# Mutating a helical minibinder against an 8-oxo-dGTP diphosphatase

The target was the 8-oxo-dGTP diphosphatase of Flavobacterium lacus, or possibly one domain of it. Enzymes of this kind hydrolyse an oxidised nucleotide before it can enter DNA.

Target sequence: MLNVTCAIILFQTKILVTQRSESMKLPLKWEFPGGKLEMGESEEACIIREIKEEINLNILPLKKLSNCIHDYGSFQINLIPFVAKHISGEIHLTEHKAYQLLDKKELLSLDWAEADLPIVEEFLKLEL

Starting binder, 85 residues: MTAVQRIVARERREFARVEAALRARGLTAEELRMELFKRIFKAFPAYAPRQSEERQQQLWDELAAELRRQGIMTDHEFIRYVRSQ

Folding the sequences together gives this model.
């Protein structure tokens, strides 16, 4: 199973969301940024590293949400989501086309990647 | 040579046999690179439930590293493709 971390980043009072790039002719869906867990790396270390690499932000993981397993038949992906707080750094995208800073109630207006929808739904149910 | 490295090398050799025909059909360099990647990804061993989580992680790490080493996919491109399936 391929393990992939992702982050719901609390940027002040807003939520940072990112749009997939046009590369590889993939649809321009919205997603929570993150990346592949490496052997010997903790999940929290992974998401901190990936967000620094992809967005140039330093984050503090606050809460892990439920893992989301997606079965594609010949392989499975395990999405490992964290709610995290922005600590420092200015947004600079290296892997994504665009970003938005949204209120929680605006999240469902986006064209989300299908794999990310369960994470959005769990986050919306959290008391905040 | 690891099993993953052998799979990638085999798929590159097989792809070389059809590459000129695909270019003649109008595929760009990027489309050819993506087609090669898809052939490697299809040939990559499926993660069966009987494999340990550590072994599955090792195999995924080896694939990502070999794709990077061969200049076929960056780590971020690889993960973006996988997440969009």
């Amino acid at each position: 199973m391929l393990n992939v971390t992702c982050a719901i980043i609390l940027f002040q009072t807003k939520i940072l969301v990112t749009q997939r790039s046009e590369s590889m002719k993939l649809p321009l869906k919205w997603e929570f940024p993150g990346g592949k867990l490496e052997m010997g790396e903790s999940e929290e270390a992974c998401i901190i590293r990936e967000i620094k690499e992809e967005i140039n932000l330093n984050i503090l993981p606050l809460k892990k949400l439920s893992n989301c397993i997606h079965d594609y038949g010949s392989f499975q992906i395990n999405l490992i989501p964290f709610v995290a707080k922005h600590i420092s750094g200015e947004i600079h995208l290296t892997e994504h086309k665009a970003y938005q800073l949204l209120d929680k109630k605006e999240l469902l207006s986006l064209d989300w990647a299908e794999a990310d929808l369960p994470i959005v739904e769990e986050f919306l149910k959290l008391e905040l | 040579m690891t099993a993953v490295q052998r799979i990638v090398a085999r798929e590159r050799r097989e792809f070389a046999r059809v590459e000129a025909a695909l270019r003649a059909r109008g595929l760009t360099a990027e489309e050819l690179r993506m087609e090669l990647f898809k052939r490697i990804f299809k040939a990559f061993p499926a993660y069966a439930p009987r494999q340990s989580e550590e072994r599955q992680q090792q195999l995924w790490d080896e694939l990502a590293a070999e794709l990077r080493r061969q200049g076929i996919m960056t780590d971020h491109e690889f993960i973006r493709y996988v997440r969009s399936q």

The site combined hydrophobic target residues (Leu2, Val4, Phe75 and Ile77), a loop carrying Met24 and Leu26, and charged groups including Arg20, Glu31, Lys36, Glu95 and Asp116. All structures and binding changes described here were computed, and none was measured in the lab. Each design was built on the best one so far, called the reference, and compared with it.

## Q56W and W60Y

Together, Q56W and W60Y seemed to hurt predicted binding badly. In the starting binder, Gln56 had hydrogen-bonded to the backbone of target Met1, and Trp60 had rested against target Leu2 and Phe75. The variant could not be placed reliably, leaving no new contacts to inspect.

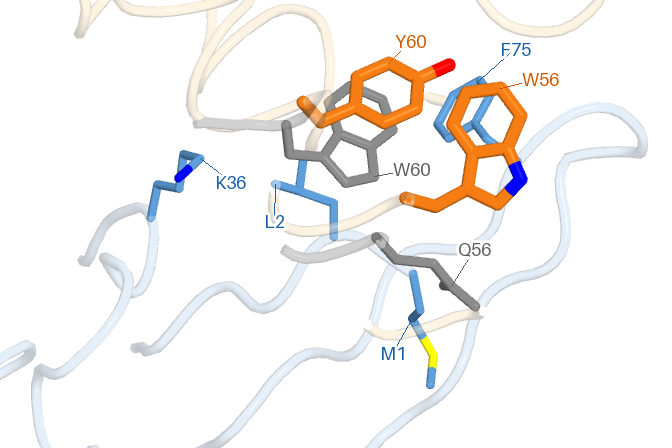
Q56W and W60Y overlaid on the earlier pose near target Met1, Leu2 and Phe75, with old side chains gray, new ones orange and target residues blue. These views use one predicted model apiece and draw its polar contacts as dashes; a bond that most other predictions lack is treated as absent in the text.

## W60Y

Variant W60Y behaved as a severely compromised binder in the prediction, again without a trustworthy pose. This mutation was therefore enough to explain the previous result. Tyrosine is aromatic, but probably covered target Leu2 and Phe75 less well than the broader indole.

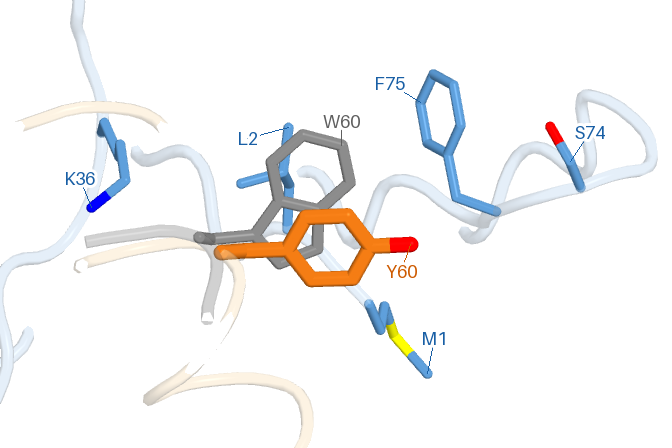
W60Y beside target Leu2, Lys36 and Phe75.

## Q58L and I79M

With Q58L and I79M, the binder was predicted to grip the target less well. Binder Leu58 only grazed target Met39, where the glutamine had packed. Met79 kept the isoleucine's contacts with target Leu2, Val4 and Lys36, while binder Arg80 came away from target Met24. A flexible methionine may fit less snugly than a branched isoleucine, but either mutation could have been responsible.

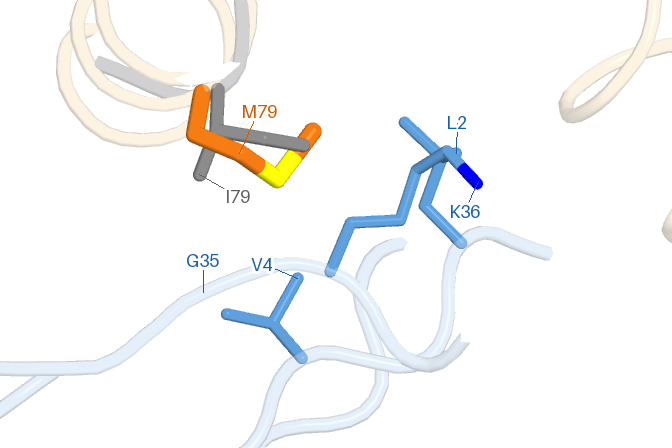
I79M among target Leu2, Val4, Gly35 and Lys36.

## Q56L and W60Y

Pairing Q56L with W60Y appeared very damaging to modelled binding, and no dependable pose emerged. Leucine could not supply Gln56's side-chain hydrogen bond to target Met1, but W60Y had done comparable harm alone, so this said little about binder position 56.

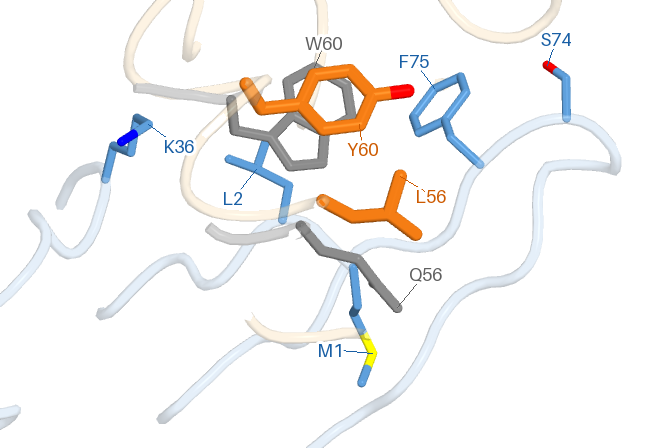
Q56L and W60Y overlaid on the earlier pose near target Met1, Leu2 and Phe75.

## A46L and R80I

The A46L and R80I variant came out as a far weaker predicted binder, with its placement uncertain. Binder Ala46 had made no lasting contact, whereas Arg80 had hydrogen-bonded to target Ser21 and Ser23, lain against Met24 and formed a salt bridge with Glu95. Isoleucine can make none of those polar interactions, so R80I was the likelier cause, though it was never tested alone.

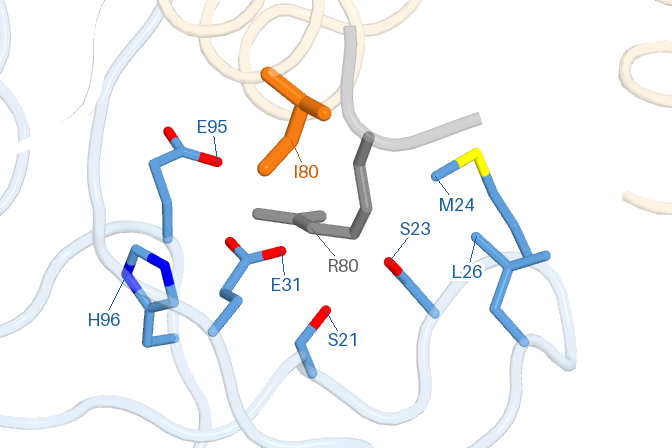
R80I overlaid on the earlier pose near target Ser21, Ser23, Met24 and Glu95.

## V82Y

With V82Y, the predicted grip was much worse, and the binder found no convincing pose. Its Val82 had nestled among target Leu2, Phe75 and Ile77, a space probably too tight for a phenol ring.

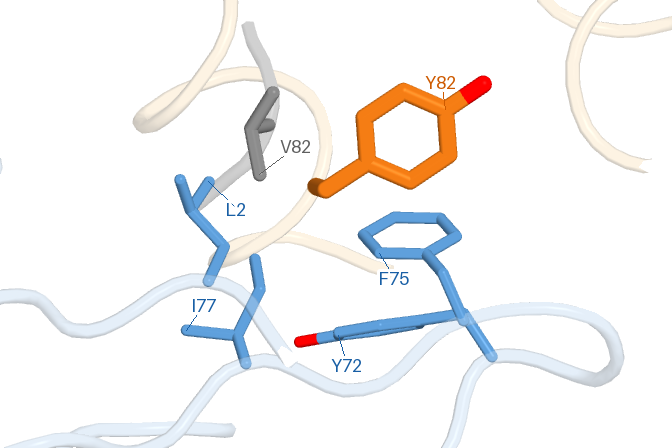
V82Y among target Leu2, Tyr72, Phe75 and Ile77.

## P45L and P49Q

P45L and P49Q seemed to help predicted binding, and this design became the reference. Neither proline, both in the binder's second helix, had touched the target consistently. Leu45 now reached target Phe75, while Gln49 still had no steady partner. Binder His76 gained a hydrogen bond to target Glu50, although binder Gln56 and Gln57 lost theirs to the target. The added hydrophobic contact may have helped, as may restoring backbone NH groups to the helix.

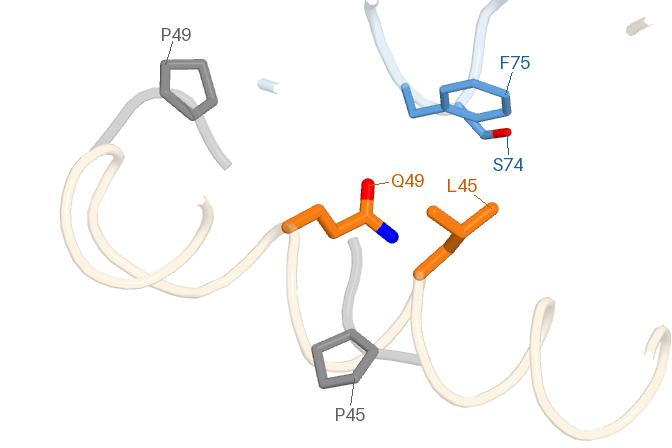
P45L and P49Q near target Ser74 and Phe75, with the old binder overlaid on the new pose.

## Q85V

Variant Q85V was modelled as a poorer binder. Like the glutamine, the binder's C-terminal valine lay against target Tyr72 and Phe75. Elsewhere, binder His76 lost its hydrogen bonds to target Glu50 and Glu53, while new ones formed to the backbone of target Met24 and Met39. The local contacts offered no clear explanation.

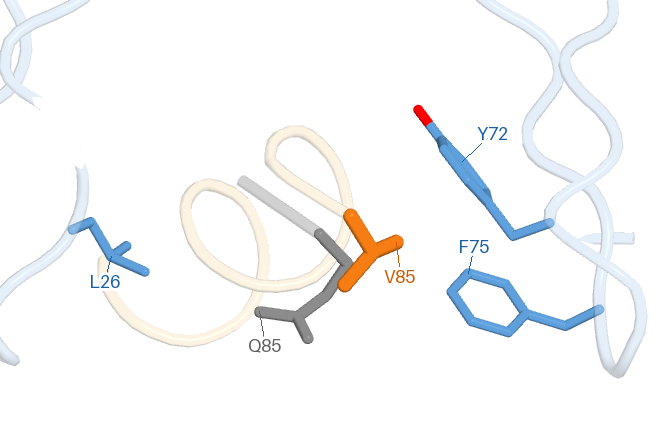
Q85V beside target Leu26, Tyr72 and Phe75.

## E77Y and R83H

Carrying E77Y and R83H, the binder was expected to hold the target far less well, and its pose was unresolved. Binder Glu77 had only brushed target Met24, but Arg83 had formed salt bridges with target Glu31 and Asp116 and a hydrogen bond to the backbone of Phe32. Histidine, shorter and mostly neutral, probably could not sustain that network, though Tyr77 may also have contributed.

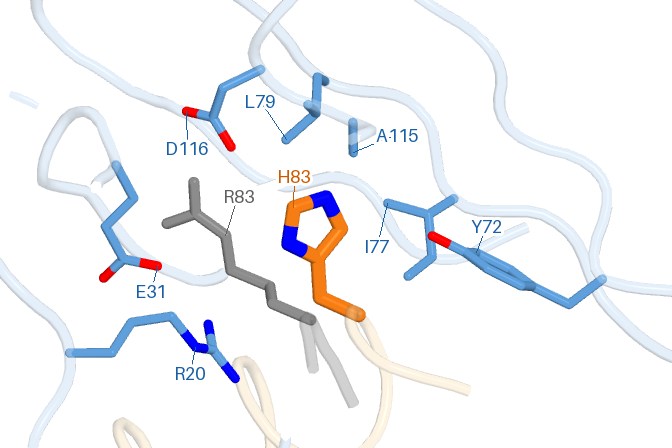
R83H near target Arg20, Glu31, Tyr72 and Asp116.

## M34F and V82A

The combination of M34F and V82A looked favorable for computed binding, and both were carried into a new reference. Binder Phe34 lay on target Met24, as the methionine had. Ala82 kept contact with target Phe75 but gave up Leu2, while binder Arg80 gained a hydrogen bond to target Ser21 and packing against Leu26. A smaller residue at 82 may have let the fourth helix settle better, but the two mutations were not separated.

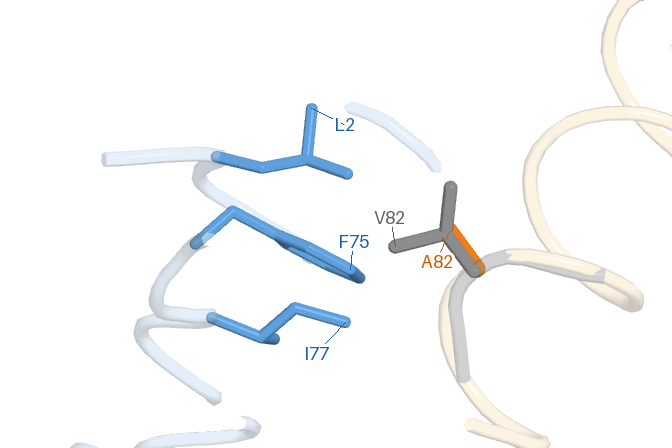
V82A beside target Leu2, Phe75 and Ile77.

## E30S

In the prediction, E30S behaved much like the reference and was not kept. Neither side chain at this position in the second helix engaged the target steadily. Binder Arg80 lost its contacts with target Ser21 and Leu26 at no evident cost, a reason for caution in crediting them for the previous gain.

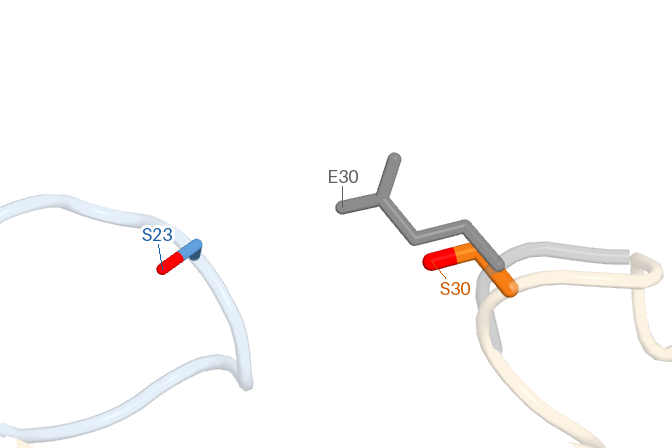
E30S near target Ser23.

## D75E and R83E

With D75E and R83E, the modelled grip weakened. Binder Glu83 made a salt bridge with target Arg20, but forfeited the arginine's bridges to target Glu31 and Asp116 and put a negative charge beside Glu31. Binder Glu75 reached target Lys36, yet sat near target Glu50 as well as Glu38, the aspartate's existing neighbor. Both mutations brought acid close to acid, so either could have cost affinity in the model.

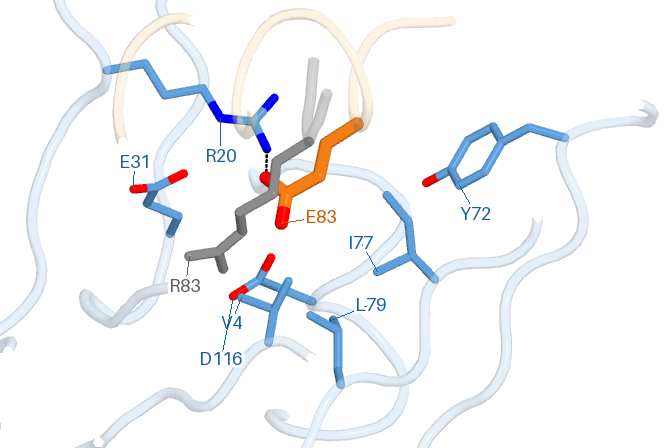
R83E among target Arg20, Glu31, Ile77 and Asp116.

## I79E and A82V

I79E with A82V seemed to hurt predicted binding severely. Binder Glu79 hydrogen-bonded to the backbone of target Lys36, but abandoned the isoleucine's packing against Leu2 and Val4 and approached the acidic target residues Glu50 and Glu54. Binder Val82 regained target Leu2. Since earlier references had tolerated that valine, the misplaced charge was the more plausible cause.

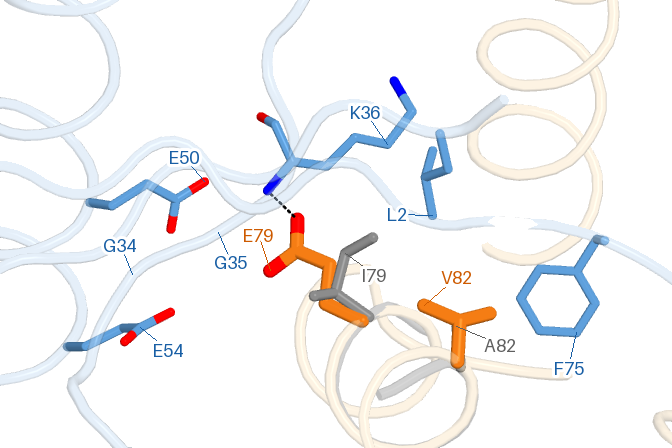
I79E and A82V near target Leu2, Lys36, Glu50, Glu54 and Phe75.

## F41L

Variant F41L behaved as a much poorer binder in the calculation. Binder Phe41 had packed against target Phe75, and leucine no longer made steady contact. Small packing gains along the fourth helix did not compensate, and binder His76 lost its hydrogen bond to target Glu53. The reach and flat face of the ring apparently mattered here.

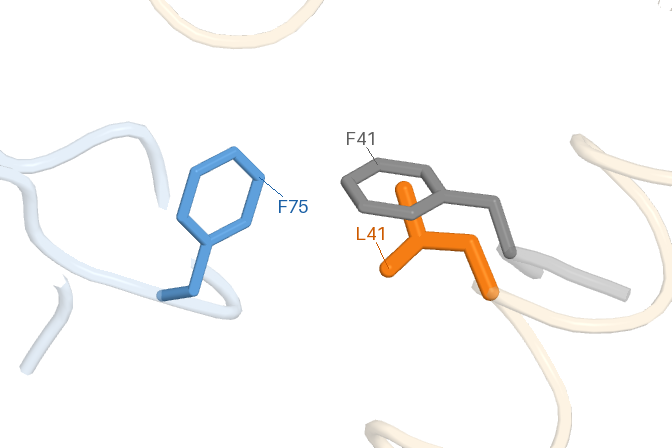
F41L beside target Phe75.

## W60L

With W60L, the binder was predicted to grip far more weakly. Leucine still touched target Leu2 and Phe75, but binder Ala64 and Tyr81 lost contact with target Lys36 and Met24, respectively, as other contacts shifted. Taken with W60Y, this suggested that the full bulk of tryptophan was needed, and that merely touching the same partners was not enough.

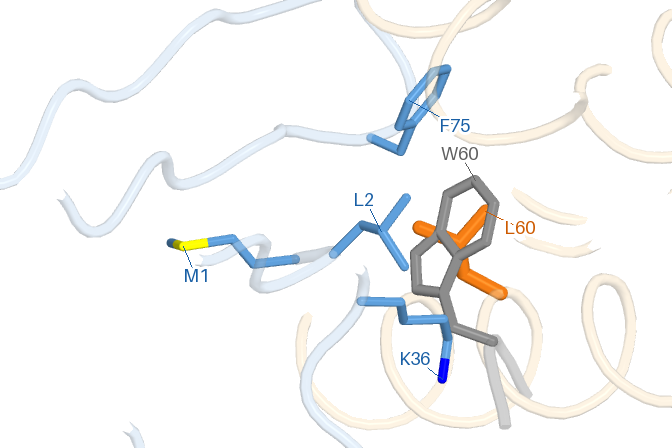
W60L beside target Met1, Leu2 and Phe75.

## W60L and A82L

Combining W60L with A82L appeared strongly detrimental to predicted binding. Binder Leu60 retained target Leu2 and Phe75, and Leu82 added Ile77 to the alanine's contact with Phe75. However, the binder shifted on the target, and its Asp61 and Ile79 both lost target Lys36. Extra bulk at 82 did not rescue W60L, and its own effect remained unclear.

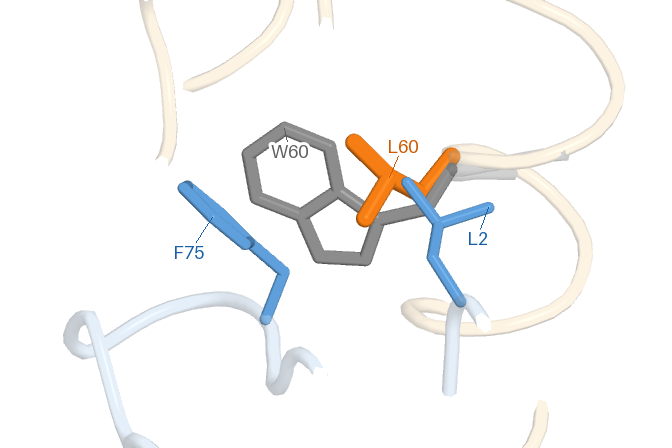
W60L near target Leu2 and Phe75, with the old binder overlaid on the new pose.

## F34L and E53D

The F34L and E53D variant was computed to bind about as well as the reference, which stayed in place. Binder Leu34 covered target Met24 as phenylalanine had, suggesting that this contact needed no aromatic ring. The shorter Asp53 lost the hydrogen bond from binder Glu53 to the backbone of target Met1, without an apparent penalty.

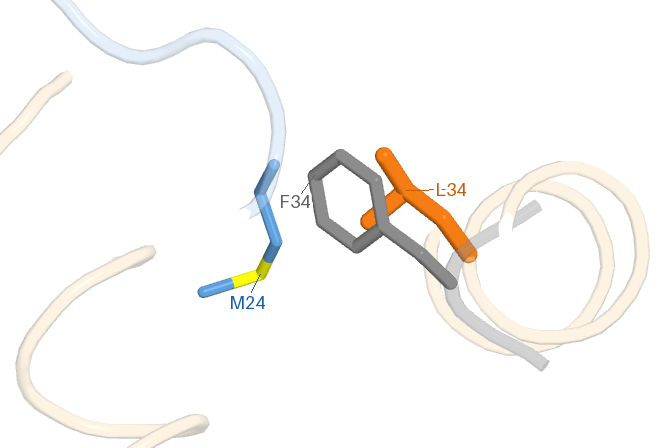
F34L beside target Met24.

## A48Y

With A48Y, the predicted grip improved, and this design became the reference. Binder Ala48 had made no steady contact. Tyrosine reached from the second helix to pack against target Phe75 and hydrogen-bond to the backbone of target Met1, and binder Leu45 also picked up target Ser74. The gain belonged to this single mutation, probably because its ring and hydroxyl both found partners.

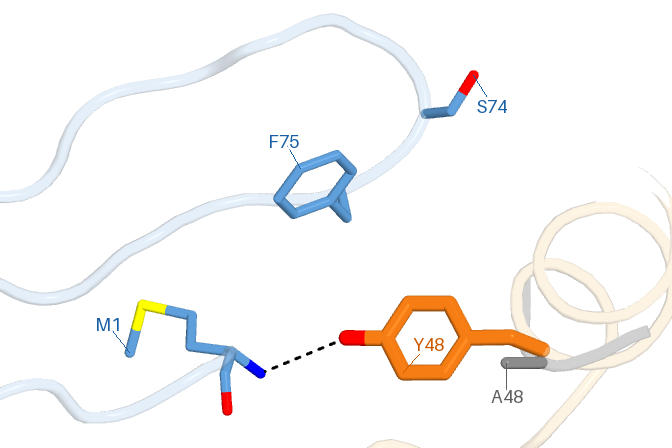
A48Y near target Met1, Ser74 and Phe75.

## F41Y and R83P

F41Y and R83P together seemed to do great harm to modelled binding, leaving no credible pose. Tyr41 added a hydroxyl to the binder ring that had rested on target Phe75. Pro83 removed the side chain that had bridged to target Glu31 and Asp116 and packed against Val4 and Ile77, and it may have distorted the fourth helix. Proline was the more obvious suspect, but neither mutation was isolated.

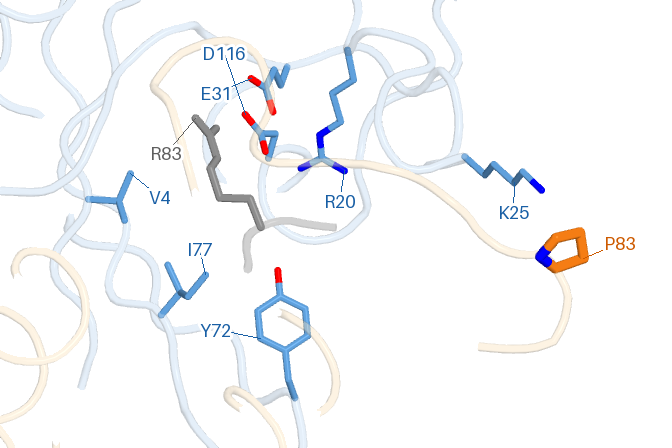
R83P overlaid on the earlier pose near target Arg20, Glu31, Ile77 and Asp116.

## The final design

The best design overall was the A48Y variant, which also carried M34F, P45L, P49Q and V82A. It was predicted to bind far better than the starting binder, with a confidently modelled interface.

Final sequence: MTAVQRIVARERREFARVEAALRARGLTAEELRFELFKRIFKAFLAYYQRQSEERQQQLWDELAAELRRQGIMTDHEFIRYARSQ

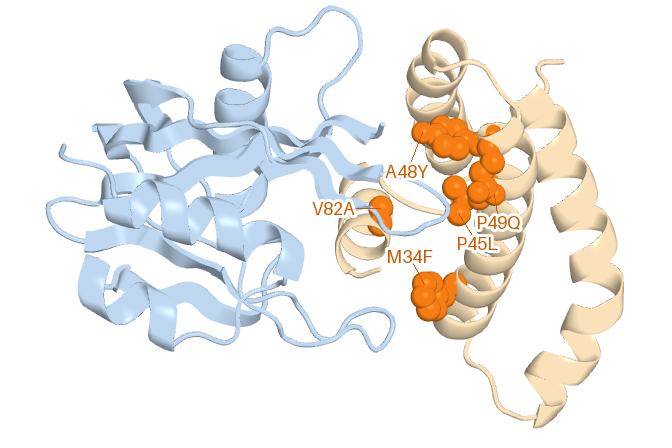
The final complex, with the target pale blue, the binder pale orange and side chains that differ from the start as orange spheres.

## What the target wants from a binder

Above all, the predictions favored hydrophobic packing around target Phe75 and Leu2. Binder Trp60 and Phe41 carried this patch, and smaller replacements were very costly. Tyr48 extended it while bonding to the target backbone, and Leu45 joined it in a design that also removed two helical prolines. Binder position 82 appeared to suit a small residue such as alanine or valine, and position 34 accepted several hydrophobic side chains against target Met24.

Along the binder's fourth helix, the predictions favored keeping Ile79 against target Leu2 and Val4, Arg80 beside target Ser21, Ser23 and Glu95, and Arg83 between target Glu31 and Asp116, although these were only mutated in pairs. Gln85 was preferred to valine. The changes to avoid, on this computed evidence, were shrinking the aromatic anchors, crowding position 82, giving up the arginines and placing acidic side chains near the target's carboxylates.